# Reshaping a nanobody's interface with YjcQ

Target, the YjcQ protein of an unclassified Bacillus (possibly one domain of it): MFKEKLQLAILKEIKTGNKNFTRQKLQFSPTLLSEIIFDLVKNRLIADADFYRDGKYDLSTAELTLIGERYLHDHSDILCDYKGLSSINDWLKIDIKRG

Starting binder, a nanobody: QVQLQESGGGLVQAGGSLRLSCAASGSLLALYRTGWYRQAPGKQRELLASIKRSGTTKYADSVKDRFTISRDNAKNTVYLQINSLKPEDTAVYYCNSKESLSGPYVEEYWGQGTQVTVSS

Folding the sequences together gives this model.
């Protein structure tokens, strides 16, 4: 659920043109973020995202595929209270608390 | 080793046009996926347009009516036609080329940039 929420938030940000995620703006491990983006490419939800040998990535040419657009649309209920990157850490913490 | 050289920048009056060129050397597969970016002082570098070797293009919404990206594979060159220029288009314009390695991994090349200055 945490990983799925993060995947959907990233897809939404890429769709709306926000492709400059940095460690300073997000309080996730760099490894987690790159794993999420890599999984989005592997699952064909986004195209033209690039990975470099030093572990960095570039989303500047990234786009959702038709599969990615469908996935985002079909899970739009999960994003209903998502307010963007400025509030993403608070939005994700609801899932970190074990019920 | 791939090297990219931008050219075609300069000083132009508002409403004018320029044709920027990005010429590649050092690889037969250079310019596989090529993008034009710009960076104004104090701002982040932004993608304007990209073109794949197949000819498929993408544009940022802010420029799609005024800018056209194209390629000439025989000359190993990618162009950006920039029309109806405004003072806010003043920036250094960079070309970037990416070569696919394996999976999502790429090798990336940047040019040194060409200055575009639009006077009012």
């Amino acid at each position: 659920m945490f990983k799925e929420k993060l995947q959907l938030a990233i897809l939404k940000e890429i769709k709306t043109g926000n492709k400059n995620f940095t460690r300073q703006k997000l309080q996730f491990s760099p490894t987690l973020l790159s794993e999420i983006i890599f999984d989005l490419v592997k699952n064909r939800l986004i195209a033209d995202a690039d990975f470099y040998r030093d572990g960095k990535y570039d989303l500047s040419t990234a786009e959702l595929t038709l599969i990615g657009e469908r996935y985002l649309h079909d899970h739009s209920d999960i994003l209903c209270d998502y307010k963007g990157l400025s509030s993403i850490n608070d939005w994700l913490k609801i899932d970190i608390k074990r019920g | 080793q791939v090297q990219l050289q931008e050219s075609g920048g300069g000083l132009v009056q508002a409403g004018g046009s320029l044709r920027l060129s990005c010429a590649a050397s050092g690889s037969l597969l250079a310019l596989y996926r090529t993008g034009w970016y710009r960076q104004a002082p104090g701002k982040q570098r932004e993608l304007l347009a990209s073109i794949k070797r197949s000819g498929t293009t993408k544009y940022a919404d802010s420029v799609k009516d005024r800018f056209t990206i194209s390629r000439d594979n025989a000359k190993n060159t990618v162009y950006l036609q920039i029309n109806s220029l405004k003072p806010e288009d003043t920036a250094v314009y960079y070309c970037n080329s990416k070569e696919s390695l394996s999976g999502p991994y790429v090798e990336e090349y940047w040019g040194q940039g060409t200055q575009v200055t639009v006077s009012s």

The target site combined a helix bearing Phe38 with a stretch of strands and loops, where the acidic Asp48, Asp50, Asp54 and Asp58 surrounded the aromatic Phe51 and Tyr52. Numbering runs sequentially along each chain, without an antibody scheme. All structures and outcomes were computed, not measured in experiments.

## The acidic patch and its neighbours

The first trial, Lys98Tyr in CDR3, was predicted to be harmful. The binder's Lys98 had formed salt bridges with target Asp50 and Asp58, which neutral tyrosine cannot do. Lost charge pairing was a plausible cause, although the variant had no reliable pose to confirm it.

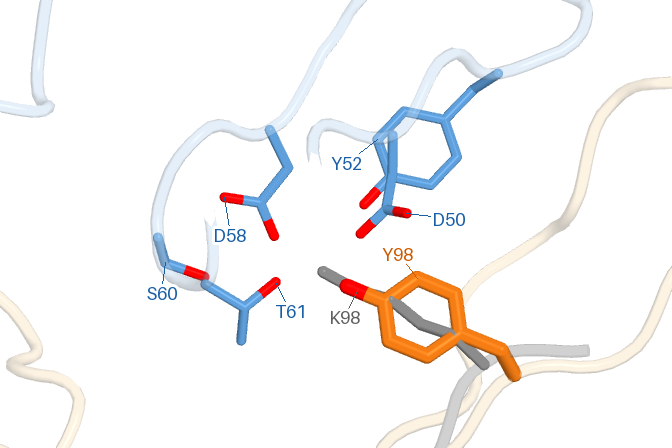
Lys98Tyr overlaid on the earlier pose near target Asp50 and Asp58, with the old side chain gray, the new one orange and target residues blue. Each close-up shows one of several predicted models, with close polar atoms joined by dashes; some don't hold up in repeat predictions, and the text doesn't count them.

Arg33Thr, Lys98Arg and Tyr105Phe together underperformed the starting design in silico. Position 98 stayed positive, but threonine could not replace the salt bridges from Arg33, in CDR1, to target Asp48 and Asp50. With several changes and an uncertain pose, that explanation remained tentative.

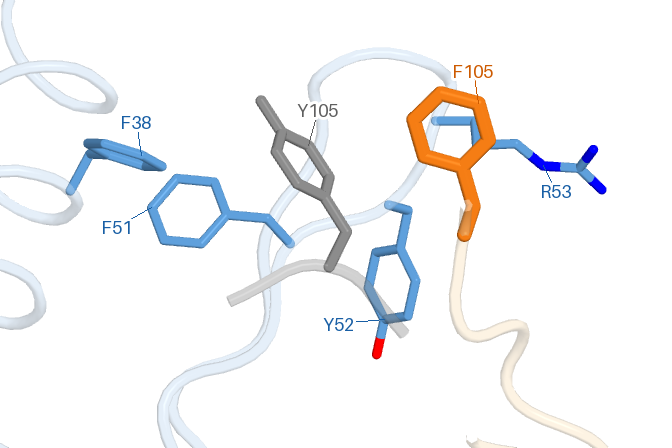
Tyr105Phe overlaid on the earlier pose, with target Phe38, Phe51 and Tyr52.

With Arg33His and Lys98Thr, computed binding went down. Both positive partners of target Asp50 gave way to shorter, largely uncharged residues. This probably left the acidic patch poorly matched, though the new contacts could not be determined.

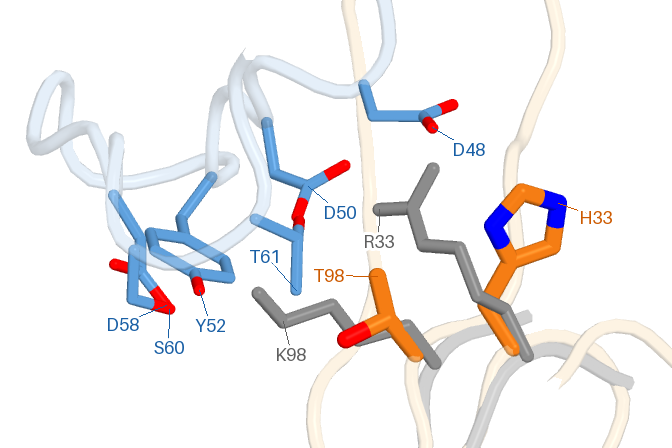
Arg33His and Lys98Thr overlaid on the earlier pose, facing target Asp48, Asp50 and Asp58.

Combining Arg33Asn, Lys58Arg and Tyr105Met weakened the modelled interaction and gave no dependable pose. Arginine preserved the CDR2 charge that had paired with target Asp48 and Glu63. However, position 33 lost its charge, and position 105 lost the ring that had rested against target Phe38, Phe51 and Tyr52. Either loss could have mattered.

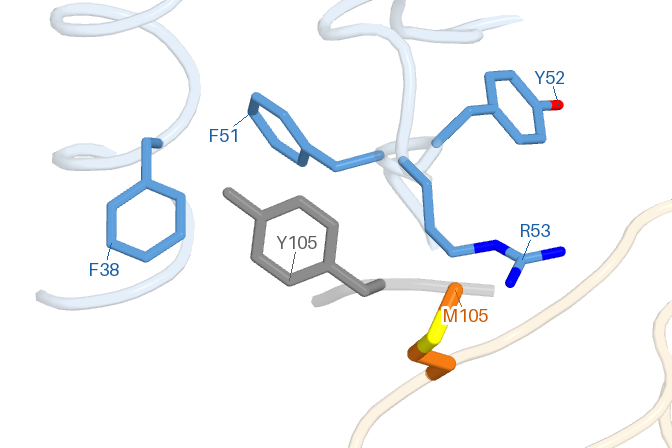
Tyr105Met overlaid on the earlier pose, beside target Phe38, Phe51 and Tyr52.

Lys58Leu, Pro104Asp and Glu108Thr were jointly predicted to be harmful. They removed the binder's salt bridges at position 58 and the hydrogen bond from Glu108 to target Tyr52. They also put a charge where Pro104 had touched target Phe38 and Phe51, likely a poor fit for nonpolar rings, but the placement was too uncertain to tell.

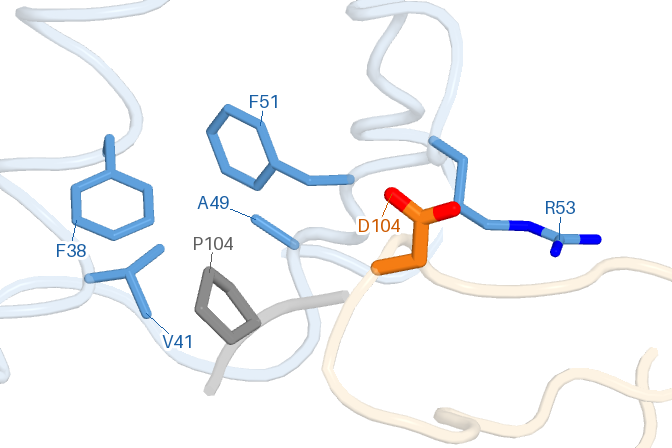
Pro104Asp overlaid on the earlier pose, near target Phe38 and Phe51.

## CDR3 along the strand and loop

Glu108Arg outperformed the starting design in silico and became the current lead. The binder's glutamate had hydrogen-bonded to target Tyr52 but sat near the like charge of Asp58. Arginine still lay against that tyrosine and formed a salt bridge with target Asp54, suggesting that repulsion had been exchanged for attraction.

Other contacts shifted too. Binder Tyr32 gained a hydrogen bond to target Asp50, while binder Leu101 and Tyr105 met target Arg53. The binder's Lys98 lost its bridge to target Asp58, and Pro104 its backbone hydrogen bond to target Phe51.

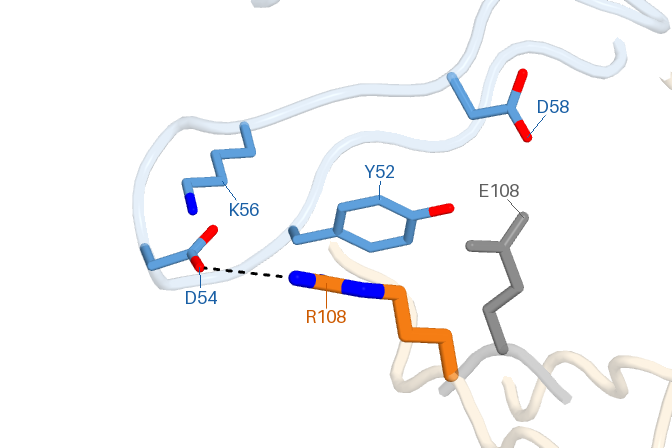
Glu108Arg among target Tyr52, Asp54 and Asp58.

Arg33Ala, Leu101Lys and Arg108Lys sent computed binding sharply down from the current lead. Alanine removed the bridges to target Asp48 and Asp50, lysine at 101 brought a like charge toward target Arg53, and the partner of target Asp54 became shorter. No credible pose emerged to separate these possible costs.

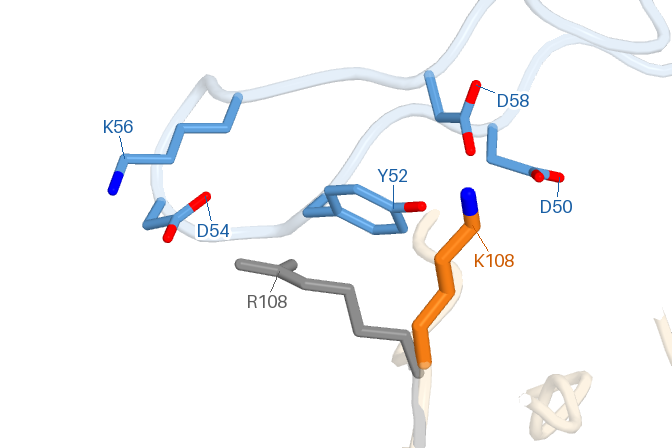
Arg108Lys overlaid on the earlier pose, near target Tyr52 and Asp54.

Tyr105Phe with Arg108Lys made the modelled interaction much weaker, again without a settled pose. Both changes were conservative, keeping the ring at 105 and the charge at 108. Lysine, however, lacks arginine's flat guanidinium group and some of its reach, which may have mattered beside target Tyr52 and Asp54.

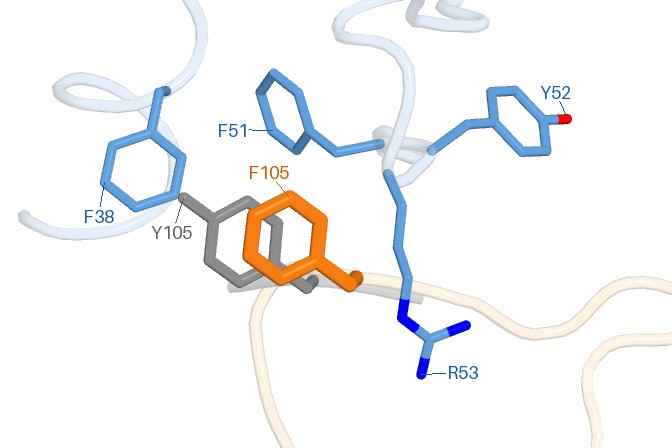
Tyr105Phe with target Phe38, Phe51, Tyr52 and Arg53.

Lys52Arg, Tyr105Phe and Val106Leu underperformed by a wide margin in silico. Binder Lys52 had paired with target Asp48, while binder Val106 had touched target Asp50 and Tyr52 and made a backbone hydrogen bond with Phe51. Larger side chains might have disturbed either fit, but the new placement was unresolved and the cause unclear.

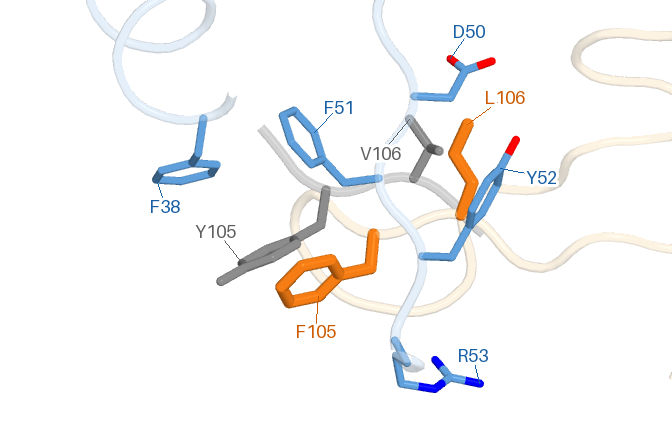
Tyr105Phe and Val106Leu alongside target Asp50, Phe51 and Tyr52.

Leu101Phe, Pro104Ile and Tyr105Asp were predicted to be very harmful. The original residues had covered a surface running from target Phe38 and Val41 to Arg53. Replacing the ring at 105 with a small, charged group was a likely liability, though the variant yielded no trustworthy contacts.

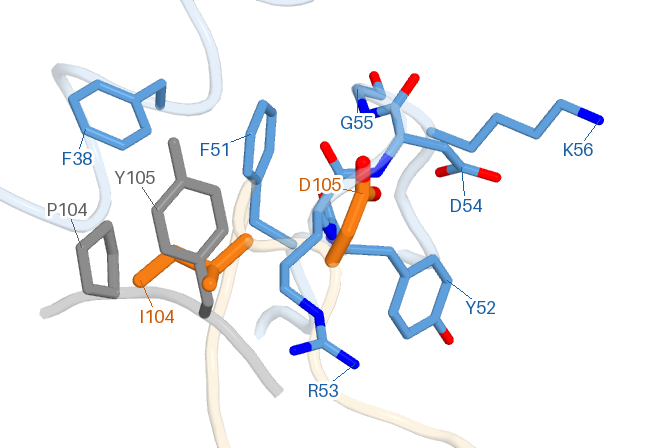
Pro104Ile and Tyr105Asp overlaid on the earlier pose, near target Phe38, Phe51 and Tyr52.

After Leu101Gln and Tyr105Trp, computed binding fell steeply. Glutamine made the contact point with target Arg53 more polar, and tryptophan may have been too bulky beside the target's aromatic rings. Neither idea could be checked, since the pose was unreliable.

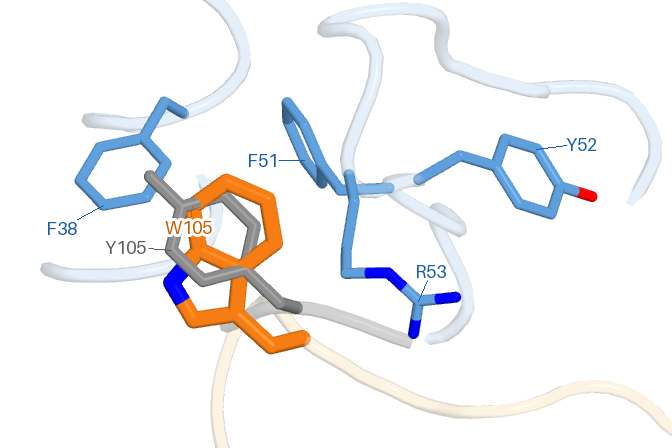
Tyr105Trp beside target Phe38, Phe51, Tyr52 and Arg53.

## CDR1 and the helix contact

Tyr32Ile alone weakened the modelled interaction. The binder's tyrosine had hydrogen-bonded to target Asp50, whereas isoleucine made no lasting contact. Binder Arg108 also lost its bridge to target Asp54, and Lys98 its packing on target Tyr52, so the cost may have spread beyond CDR1.

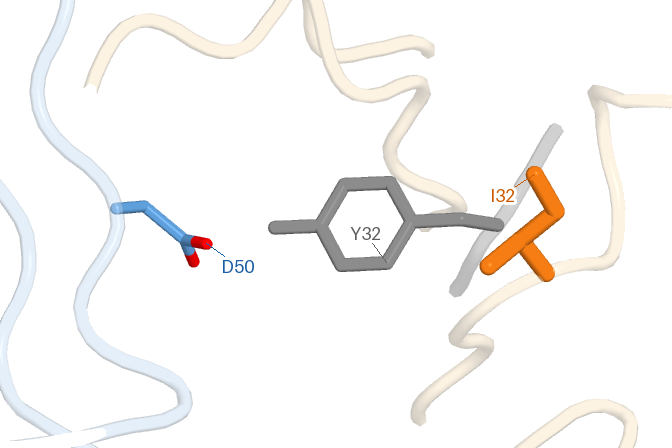
Tyr32Ile near target Asp50.

Leu29Ser, Tyr32Ile and Pro104Phe together raised computed binding, and all were carried into the current lead. Positions 29 and 32 made no persistent target contact. Where proline had touched target Phe38 and Val41, phenylalanine lay against Phe38 and Lys42, plausibly covering the helix better. Binder Tyr37 also regained a hydrogen bond to target Ser60, and binder Arg33 and Lys58 again packed against target Asp48 and Glu63, respectively.

Because Tyr32Ile had been unfavorable alone, the gain presumably depended on its companions. Phe104 was the more obvious candidate, but it was never tested separately.

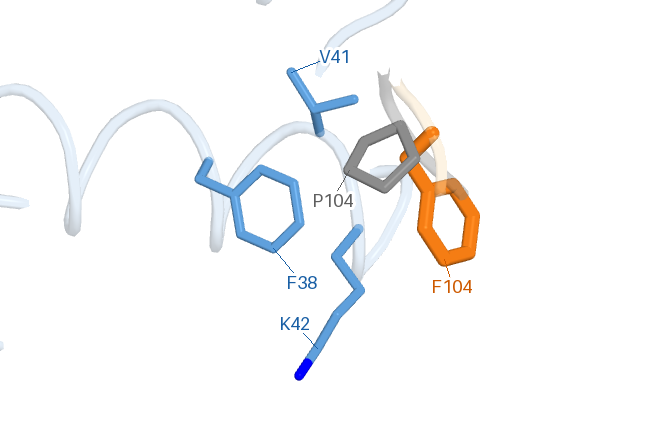
Pro104Phe against target Phe38, Val41 and Lys42.

## The aromatic surface and its edges

Leu101Gly with Arg108Lys underperformed the current lead in silico. Glycine gave up the packing on target Arg53, and lysine stayed against target Tyr52 without bridging to Asp54. Binder Tyr105 also parted from target Phe38. New contacts, including a hydrogen bond from binder Ser102 to target Arg53, apparently did not compensate.

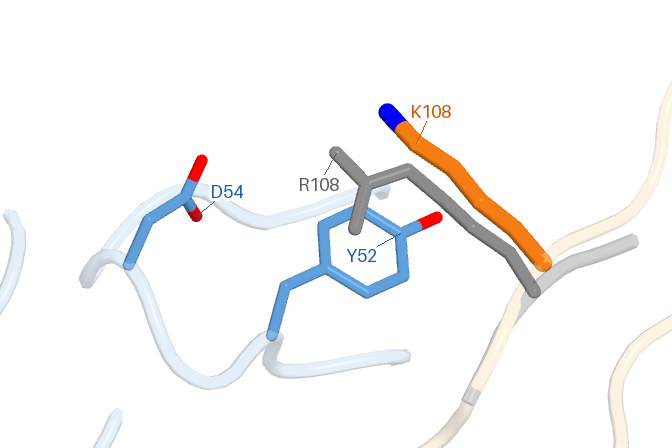
Arg108Lys beside target Tyr52 and Asp54.

Arg108Leu was predicted to be strongly harmful. Leucine still touched target Tyr52, but the salt bridge to Asp54 vanished, as did the contact between binder Tyr105 and target Phe38. This single change suggested that nonpolar packing was not enough at 108, and that arginine helped hold the loop in place.

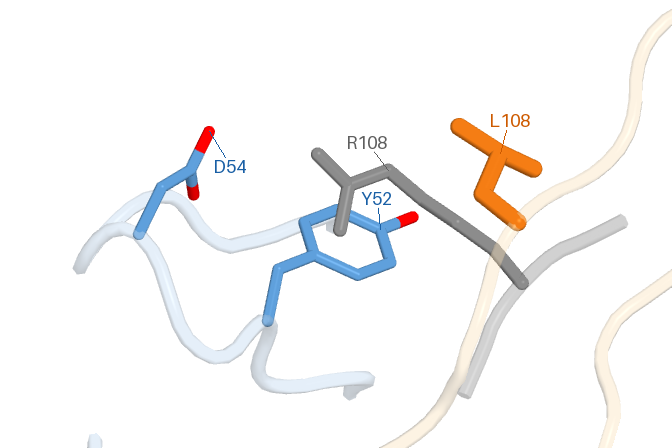
Arg108Leu beside target Tyr52 and Asp54.

With Lys58Ile and Tyr105Phe, the modelled interaction got stronger, and both were kept. Isoleucine traded the salt bridge with target Glu63 for packing on Thr61, while binder Tyr37 lost its hydrogen bond to target Ser60. Phenylalanine retained the contacts with target Phe38, Phe51, Tyr52 and Arg53, implying that the tyrosine hydroxyl was dispensable here. Neither change could take sole credit, but the earlier setbacks involving Tyr105Phe may have come from the changes accompanying it.

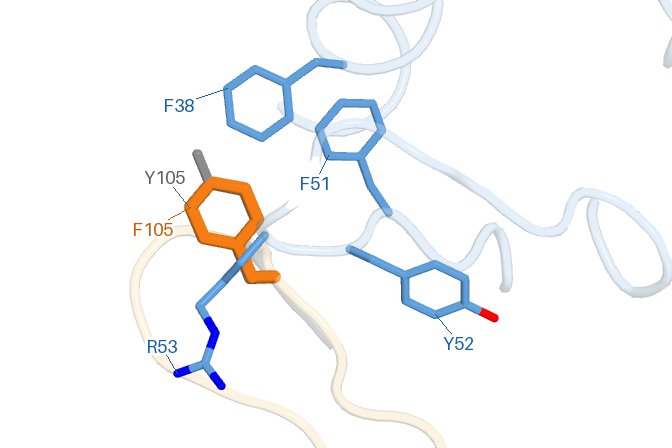
Tyr105Phe against target Phe38, Phe51, Tyr52 and Arg53.

## The interface as a whole

The best design carried Leu29Ser, Tyr32Ile, Lys58Ile, Pro104Phe, Tyr105Phe and Glu108Arg. It far outperformed the starting nanobody in silico, with moderate confidence in its predicted interface.

Final sequence: QVQLQESGGGLVQAGGSLRLSCAASGSLSALIRTGWYRQAPGKQRELLASIKRSGTTIYADSVKDRFTISRDNAKNTVYLQINSLKPEDTAVYYCNSKESLSGFFVERYWGQGTQVTVSS

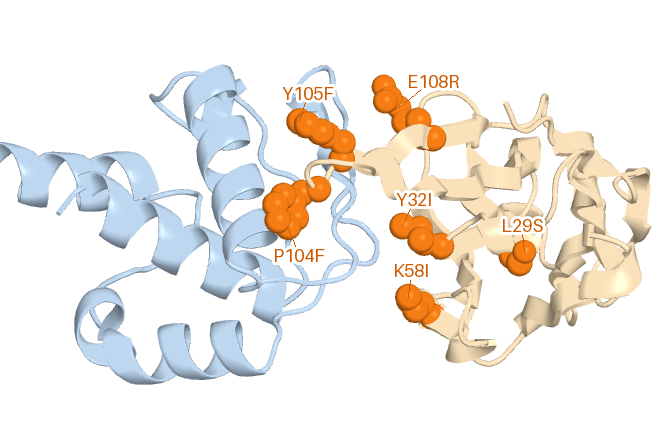
The final complex, with the target pale blue, the binder pale orange and side chains that differ from the start as orange spheres.

The predictions favored positive side chains facing this target's aspartates: binder Arg33 against Asp48 and Asp50, Lys52 against Asp48, Lys98 against Asp50 and Asp58, and Arg108 against Asp54. The evidence was clearest at 98 and 108, where single changes were tested.

Alongside these charges, the preferred model used nonpolar packing. Binder Phe104 lay on the target helix, Phe105 on the aromatic surface, Leu101 on Arg53 and Ile58 on Thr61. Binder Val106 held a backbone hydrogen bond to target Phe51, and binder Glu107 paired with target Arg53.

The predictions argued against tyrosine at 98 and against glutamate or leucine at 108. On the less direct evidence of combined changes, they also disfavored lysine at 108, losing the charge at 33, aspartate at 104 or 105, and methionine or tryptophan in place of the six-membered ring at 105.